Designing a minibinder for an archaeal PC4 domain protein

The target is an archaeal protein containing a transcriptional coactivator p15 (PC4) C-terminal domain.

Target sequence: MSKLLKSVKSGNFEATIWENEKDLEEGGIVGYQTISLRKVWRDQTGSFREQKLHLRKQDVERVCVLLRKVQEHLLLEGEEHGKNKGDEY

Starting binder: SSKFYDMIIDEDVRFLRKNGVEVSTEEIIELLKNGEPVDFSDDEAIEAYVKENFGEIEDEEVYEALVNLLLLLAVLVFLFFPSQ

Predicted starting complex, target first:
Amino acid sequence: MSKLLKSVKSGNFEATIWENEKDLEEGGIVGYQTISLRKVWRDQTGSFREQKLHLRKQDVERVCVLLRKVQEHLLLEGEEHGKNKGDEY
Amino acid sequence: SSKFYDMIIDEDVRFLRKNGVEVSTEEIIELLKNGEPVDFSDDEAIEAYVKENFGEIEDEEVYEALVNLLLLLAVLVFLFFPSQ
Repeated sequence: MSKLLKSVKSGNFEATIWENEKDLEEGGIVGYQTISLRKVWRDQTGSFREQKLHLRKQDVERVCVLLRKVQEHLLLEGEEHGKNKGDEY
Repeated sequence: SSKFYDMIIDEDVRFLRKNGVEVSTEEIIELLKNGEPVDFSDDEAIEAYVKENFGEIEDEEVYEALVNLLLLLAVLVFLFFPSQ
């Protein structure tokens, strides 16, 4: 019982926010949100493939921090792999 | 190279090793690439995954560190490696 709240696409990636419902033991219903990351590509046979990663709401911040660190690393590696002047070694 | 992954998550790896949990970033990445997808939005699924692949983790702080490491590595696998 999940309802799509919002979807954001960038290239072959999509982030989707879902609203889910959970029955309380005392009765009543509480809503909570989860996030799905989706990647789509064509395989070697031309068939569409997809992969999903499901995250808790609190995981989003950690992923953002992780990706910022990845970006920093790629910039430093770019200096080393690209025509970086510091590669006299 | 494996230096890339270690540099990104070295704090979690060091904490786990300090607390007696032997982890190899390369081995975990292969496990995530080749195994069933882990649903990090499902606490019971995560708990079962940890128990199956790492055994019982008694310290709650150590358990949460391991889950965080798995999450971060799963994100990296998701971004850089197609599923098998």

The site spans target strands bearing Phe13, Lys39 and Gln51 through Arg56, and a helical surface bearing Arg62, Leu66 and Val70. The 84-residue binder meets it mainly through helices 1 and 5, a central loop and its tail. All structures and binding effects here come from prediction, not laboratory measurement. Each round changes binder residues in the current lead, the best design so far.

Round 1. Problem: How does proline 82 to asparagine, in the tail, affect binding? Solution: Positively, the prediction says, and this becomes the current lead. Proline only grazes target Trp41 and Gln51, whereas asparagine rests against Trp41 and hydrogen-bonds to target Lys39. Binder Phe81 and Gln84 also gain backbone hydrogen bonds to target Lys39 and Arg49, respectively, perhaps because removing the rigid proline lets the tail settle.

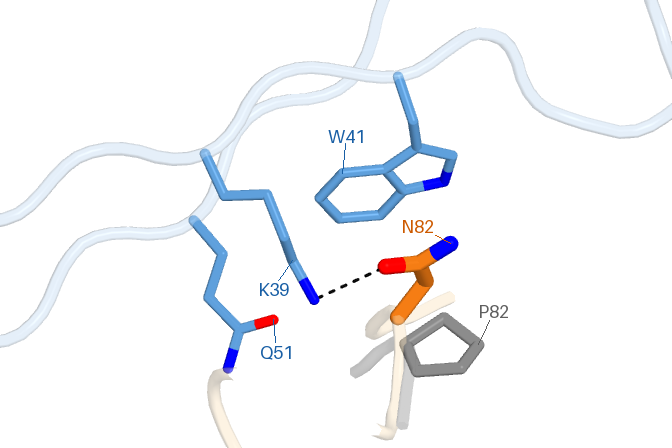
Proline 82 to asparagine, with the old side chain gray, the new one orange and target Lys39, Trp41 and Gln51 blue. In every panel, a dashed line is a polar contact in that particular model; the discussion ignores those that don't recur across predictions.

Round 2. Problem: Should isoleucine 8 to methionine, aspartate 43 to tryptophan and asparagine 68 to phenylalanine leave binding intact? Solution: No, predicted binding is far worse. In helices 1, 4 and 5, the original residues respectively touch target Leu66 and Val70, form a salt bridge with Arg56 and hydrogen-bond to Arg62. The variant cannot be placed reliably, possibly because both target arginines lose polar partners.

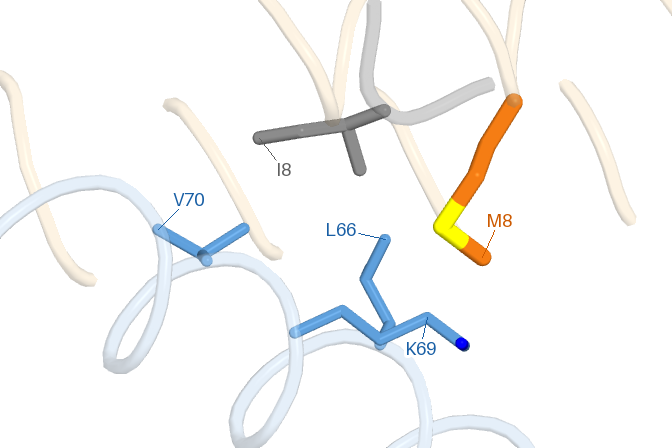
Isoleucine 8 to methionine, with target Leu66, Lys69 and Val70.

Round 3. Problem: Do serine 41 to isoleucine, phenylalanine 78 to leucine and phenylalanine 81 to valine weaken or strengthen the grip? Solution: They greatly weaken the predicted grip. In helix 5, binder Phe78 lies across the target strands, while the smaller leucine keeps only Leu37, Lys39 and Gln51. In the binder's loops, Ile41 loses target His54 and Leu55, and Val81 loses the backbone bond to target Lys39. Any of these losses could contribute.

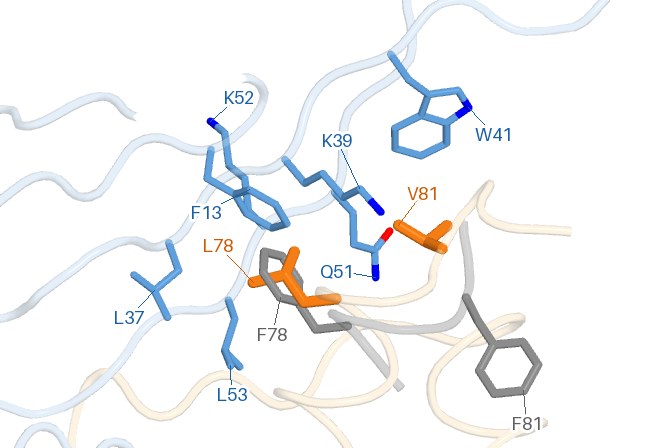
Phenylalanine 78 to leucine and phenylalanine 81 to valine, with target Phe13, Leu37, Lys39, Gln51 and Leu53.

Round 4. Problem: Does binding get worse or better with leucine 79 to tyrosine, asparagine 82 to leucine and serine 83 to glutamate? Solution: Far worse, as modelled. Binder position 79, in helix 5, trades target Phe13 for Leu67. The tail gives up hydrogen bonds to target Lys39 and Gln51, and leucine's side chain cannot replace asparagine's polar contact, which may explain part of the decline.

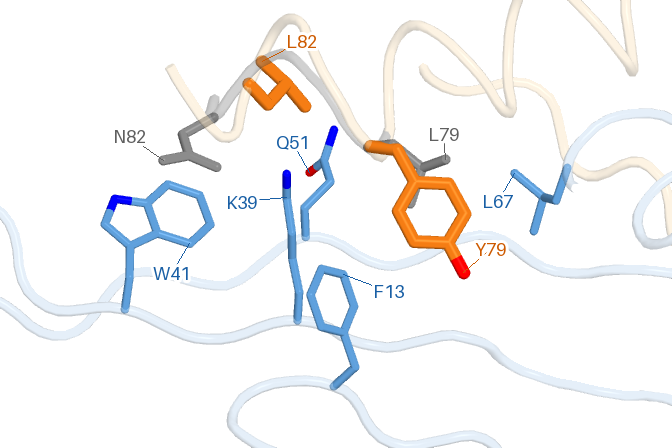
Leucine 79 to tyrosine and asparagine 82 to leucine, with target Phe13, Lys39, Trp41, Gln51 and Leu67.

Round 5. Problem: What is the impact of leucine 72 to aspartate, in helix 5? Solution: Strongly negative, by prediction. Leucine lies against target Arg62 and Leu66, and with aspartate no dependable binding arrangement emerges. In this sequence, the nearby positive charge apparently fails to repay lost hydrophobic contact and the cost of taking a carboxylate out of water.

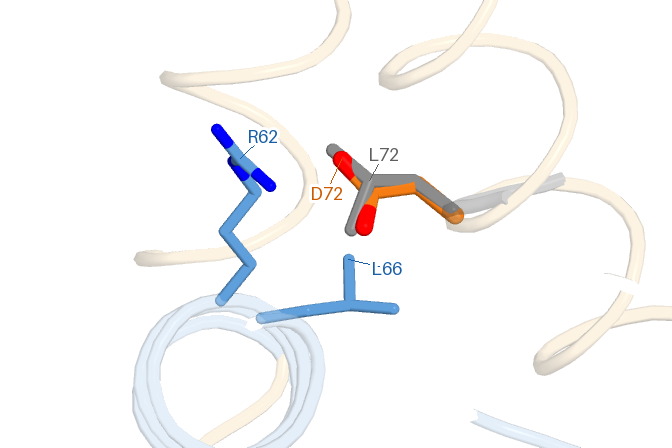
Leucine 72 to aspartate, overlaid on the earlier pose, with target Arg62 and Leu66.

Round 6. Problem: Should isoleucine 9 to valine, phenylalanine 40 to glutamine and asparagine 68 to aspartate preserve binding or alter it? Solution: Alter it, for the worse, in the prediction. Binder Asp68 gains a salt bridge with target Arg62, but loop residue Val9 loses a faint contact with target Leu66. In the central loop, Gln40 keeps the backbone bond to target His54 yet no longer covers Leu53, suggesting that the ring's packing matters.

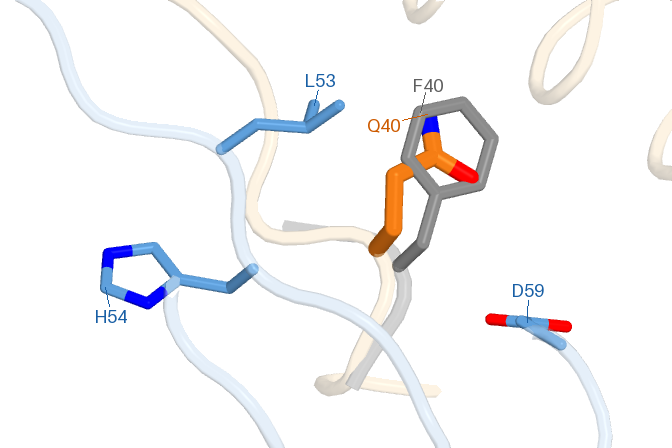
Phenylalanine 40 to glutamine, with target Leu53, His54 and Asp59.

Round 7. Problem: Does leucine 79 to asparagine loosen or tighten the grip? Solution: It is predicted to loosen it severely. Leucine sits against target Phe13, and the variant has no trustworthy placement. This isolated change suggests that a small polar amide is a poor partner for that nonpolar ring.

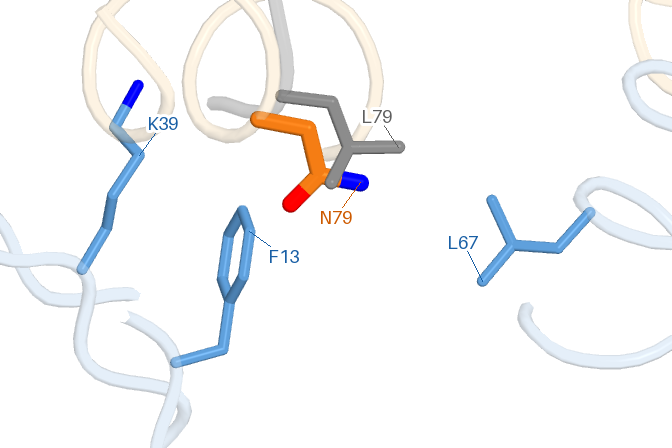
Leucine 79 to asparagine, overlaid on the earlier pose, with target Phe13, Lys39 and Leu67.

Round 8. Problem: Is binding worse or better with tyrosine 5 to arginine, in helix 1? Solution: Most likely neither, as predicted binding is about the same, so the current lead stays. Neither side chain keeps a steady target contact, which probably explains why the added charge matters little.

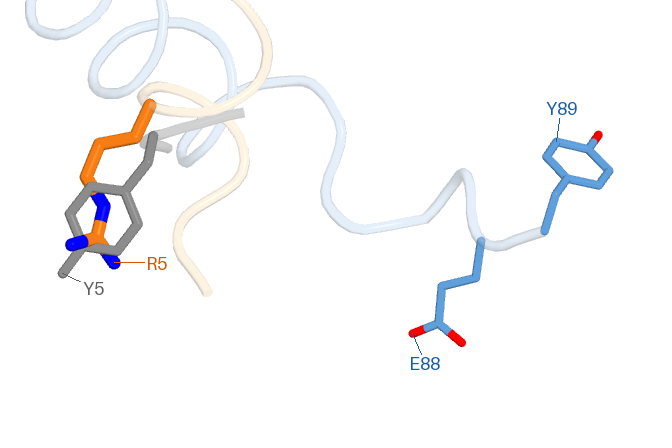
Tyrosine 5 to arginine, with target Glu88 and Tyr89.

Round 9. Problem: How do leucine 79 to phenylalanine, phenylalanine 81 to arginine and serine 83 to aspartate affect binding? Solution: Negatively, as computed. Binder Phe79 reaches target Leu37 and Leu67 as well as Phe13, and binder Asp83 forms a salt bridge with target Lys39. However, the tail's earlier hydrogen bonds to target Lys39, Arg49 and Gln51 disappear, plausibly outweighing the gains.

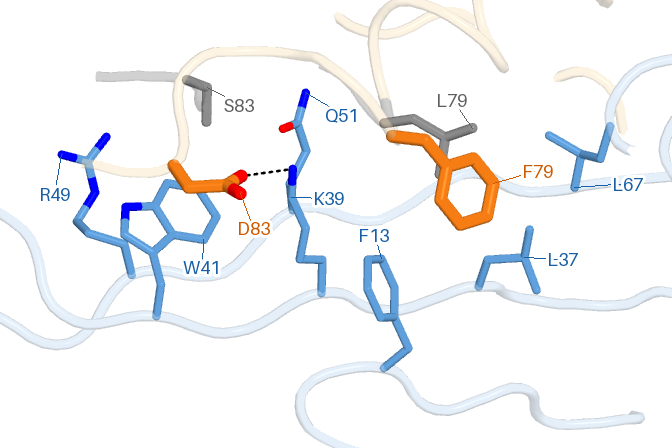
Leucine 79 to phenylalanine and serine 83 to aspartate, with target Phe13, Leu37, Lys39, Gln51 and Leu67.

Round 10. Problem: Should tyrosine 5 to valine leave binding intact? Solution: Yes, predicted binding barely moves, and the change is not kept. Valine, like tyrosine, has no lasting target contact, so side-chain size seems unimportant here.

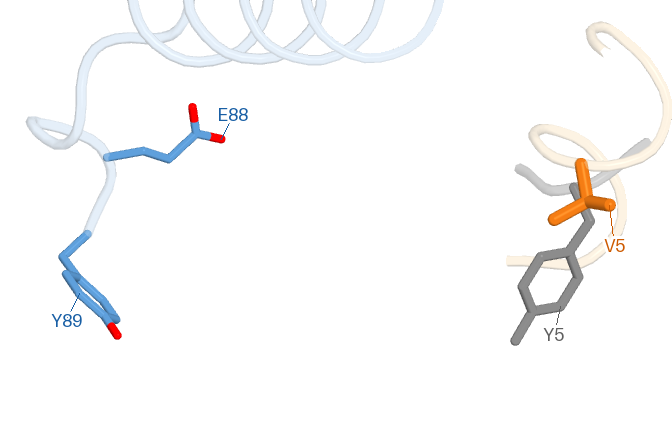
Tyrosine 5 to valine, with target Glu88 and Tyr89.

Round 11. Problem: Do phenylalanine 4 to tyrosine, tyrosine 5 to asparagine and aspartate 39 to phenylalanine weaken or strengthen the grip? Solution: They weaken the modelled grip. In binder helix 1, position 4 loses target Val70 and His73, while position 5 stays uninvolved. In the central loop, Phe39 only brushes target His54, and binder Phe40 leaves target Leu53. Either region could be responsible.

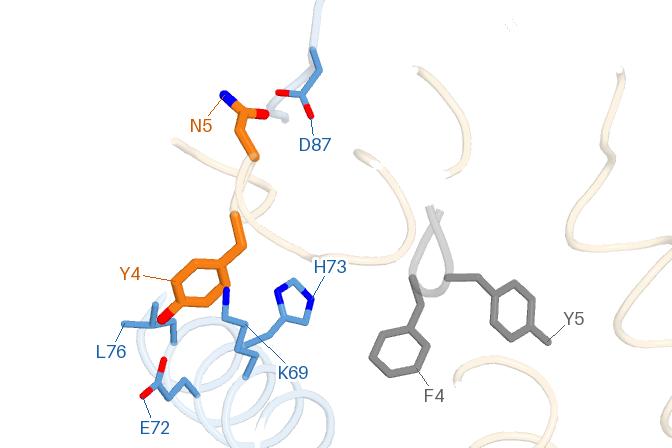
Phenylalanine 4 to tyrosine and tyrosine 5 to asparagine, with the old binder overlaid on the new pose beside target Lys69, Glu72 and His73.

Round 12. Problem: Does binding get worse or better with isoleucine 8 to leucine? Solution: Neither, by prediction, and isoleucine stays. Leucine preserves contact with target Leu66 and Val70 and adds Lys69, so these similar hydrophobic side chains appear interchangeable.

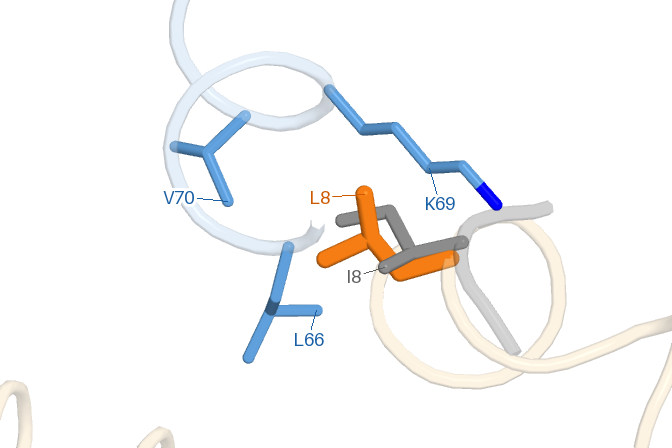
Isoleucine 8 to leucine, with target Leu66, Lys69 and Val70.

Round 13. Problem: What is the impact of glutamate 60 to proline, phenylalanine 78 to methionine and glutamine 84 to serine? Solution: Negative, as modelled. Methionine retains much of the ring's footprint but misses target Phe13 and Arg38. The tail loses backbone bonds, including that from position 84 to target Arg49. Binder position 60 remains out of contact, though proline might disturb helix 5.

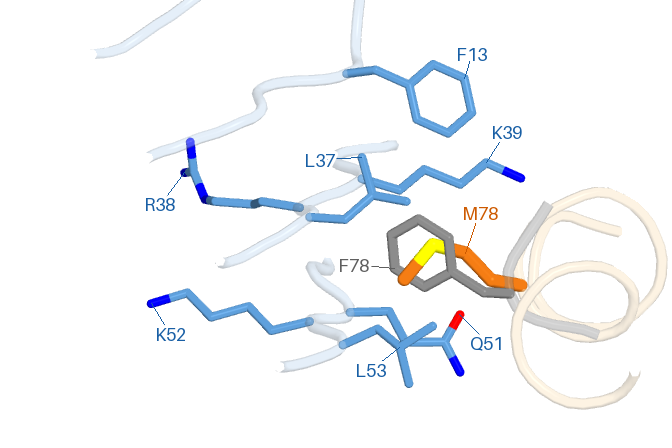
Phenylalanine 78 to methionine, with target Phe13, Leu37, Arg38, Lys39 and Leu53.

Round 14. Problem: Should isoleucine 9 to leucine, leucine 72 to aspartate and phenylalanine 81 to tyrosine preserve binding or alter it? Solution: Alter it, for the better, in the prediction, and all three enter the current lead. Binder Asp72 still touches target Leu66 and forms a salt bridge with Arg62, which also pairs with binder Asp12. Binder Tyr81 keeps its backbone bond and meets target Tyr89, while binder position 9 still only skims Leu66. The same aspartate fares badly alone in round 5, so its value apparently depends on one or both accompanying changes.

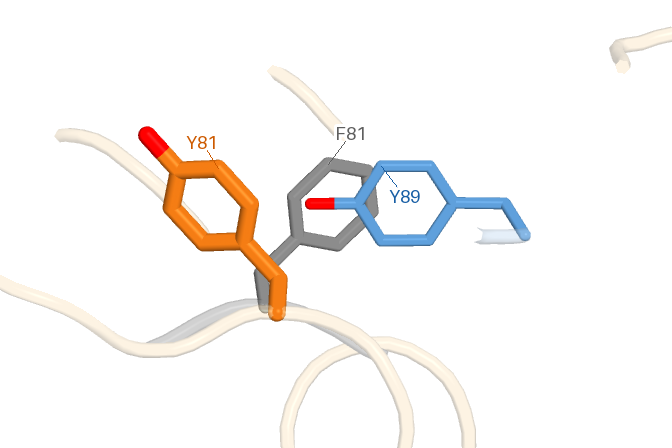
Phenylalanine 81 to tyrosine, with target Tyr89.

Round 15. Problem: Do isoleucine 8 to arginine, aspartate 39 to glutamate and phenylalanine 40 to tyrosine loosen or tighten the grip? Solution: They loosen the predicted grip greatly. Arginine loses isoleucine's contacts with target Lys69 and Val70. Glutamate still touches target His54 and tyrosine target Leu53, but the loop's backbone bonds to His54 vanish. Both the added charge and the disturbed loop may contribute.

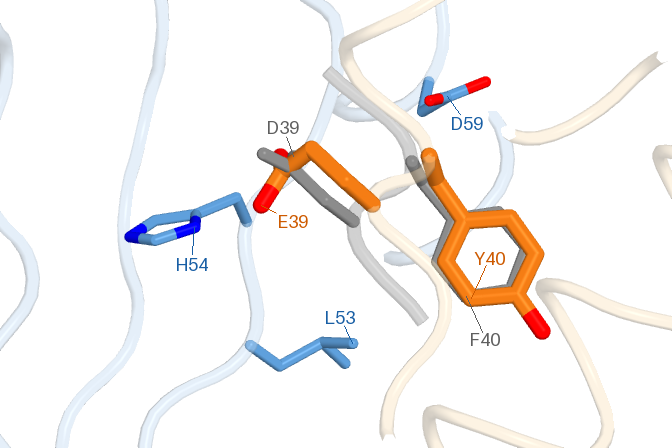
Phenylalanine 40 to tyrosine and aspartate 39 to glutamate, with target Leu53, His54 and Asp59.

Round 16. Problem: Is binding worse or better with leucine 76 to tyrosine, in helix 5? Solution: Far worse, as computed. Leucine nestles against target Leu66, whereas the variant finds no convincing position. The larger, hydroxyl-bearing ring probably fits this nonpolar spot poorly.

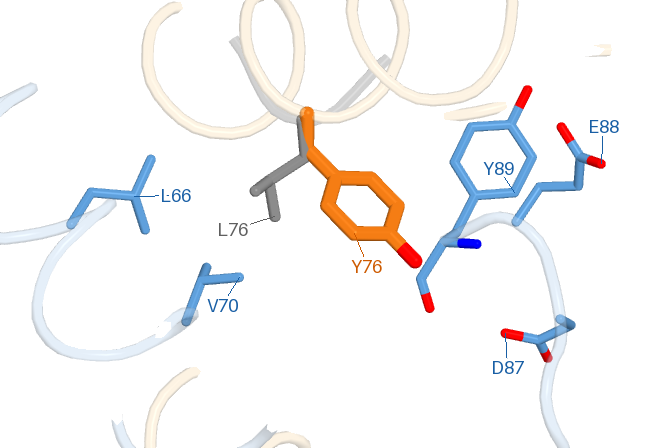
Leucine 76 to tyrosine, overlaid on the earlier pose, with target Leu66, Val70 and Tyr89.

Round 17. Problem: How do aspartate 10 to proline, glutamate 22 to proline and glutamate 47 to arginine affect binding? Solution: Positively, by prediction, and all three join the current lead. These positions, in helix 2, a loop and helix 4, have no steady target contact before or after. Binder Ile8 and Phe80 even lose target Val70 and Tyr89, respectively, so contacts do not explain the gain. A stiffer backbone or reduced negative charge might.

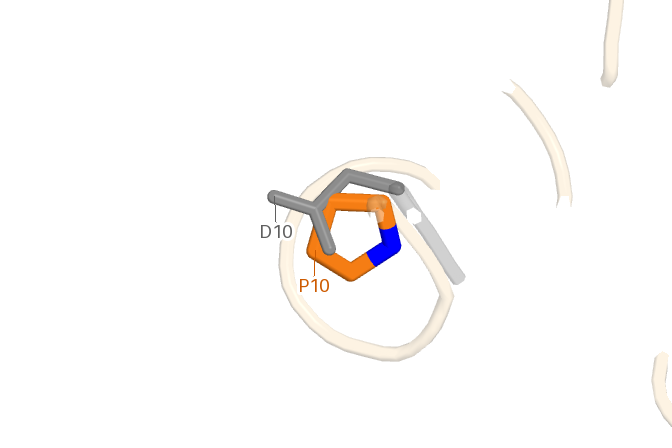
Aspartate 10 to proline, with no target residue near enough to draw.

Round 18. Problem: Should isoleucine 29 to alanine, leucine 70 to isoleucine and serine 83 to proline leave binding intact? Solution: No, predicted binding is far worse. Binder positions 29 and 70, in helices 3 and 5, stay out of contact but may support the fold. Proline, which lacks a backbone amide hydrogen, loses serine's bond to target Gln51. The binder shifts, and its central loop sheds contacts with target Leu53 and His54.

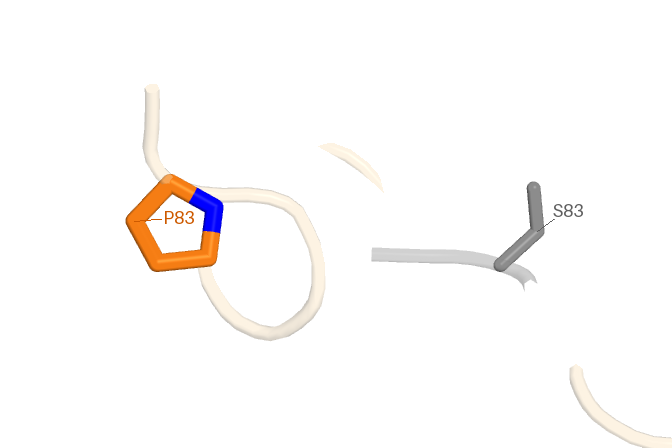
Serine 83 to proline, with the old binder overlaid on the new pose and no target residue near enough to draw.

The best design comes from round 17 and is predicted to bind far better than the start. It carries Leu9, Pro10, Pro22, Arg47, Asp72, Tyr81 and Asn82, and its interface is modelled with confidence.

Final binder: SSKFYDMILPEDVRFLRKNGVPVSTEEIIELLKNGEPVDFSDDEAIRAYVKENFGEIEDEEVYEALVNLLLDLAVLVFLFYNSQ

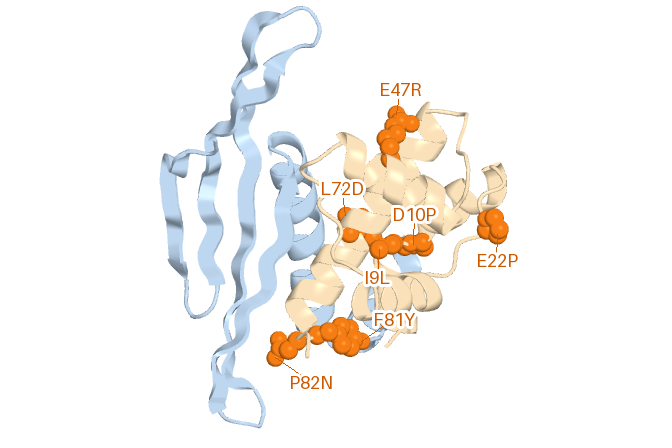
The final complex, with the target pale blue, the binder pale orange and side chains that differ from the start as orange spheres.

The predictions favor a hydrophobic face on binder helix 5: Phe78 across the target strands, Val75 and Leu76 against target Leu66, and Leu79 against target Phe13. In helix 1, they favor keeping Phe4 beside target Val70 and His73, with isoleucine or leucine at binder position 8, while position 5 is tolerant.

Around this core, they favor well-placed polar partners. Binder Asn82 and the tail backbone bond to target Lys39, Arg49 and Gln51, and binder Phe40 and Ser41 pair with the backbone of target His54. Binder Asp43 meets target Arg56, and binder Asp12 and Asp72 meet target Arg62, although Asp72 is favored only alongside its companion changes.

The clearest things to avoid are asparagine at binder position 79, tyrosine at 76 and aspartate introduced alone at 72. Combined changes also argue, less directly, against replacing binder Phe40 or Phe78, or trading away the tail's hydrogen bonds for new side-chain contacts.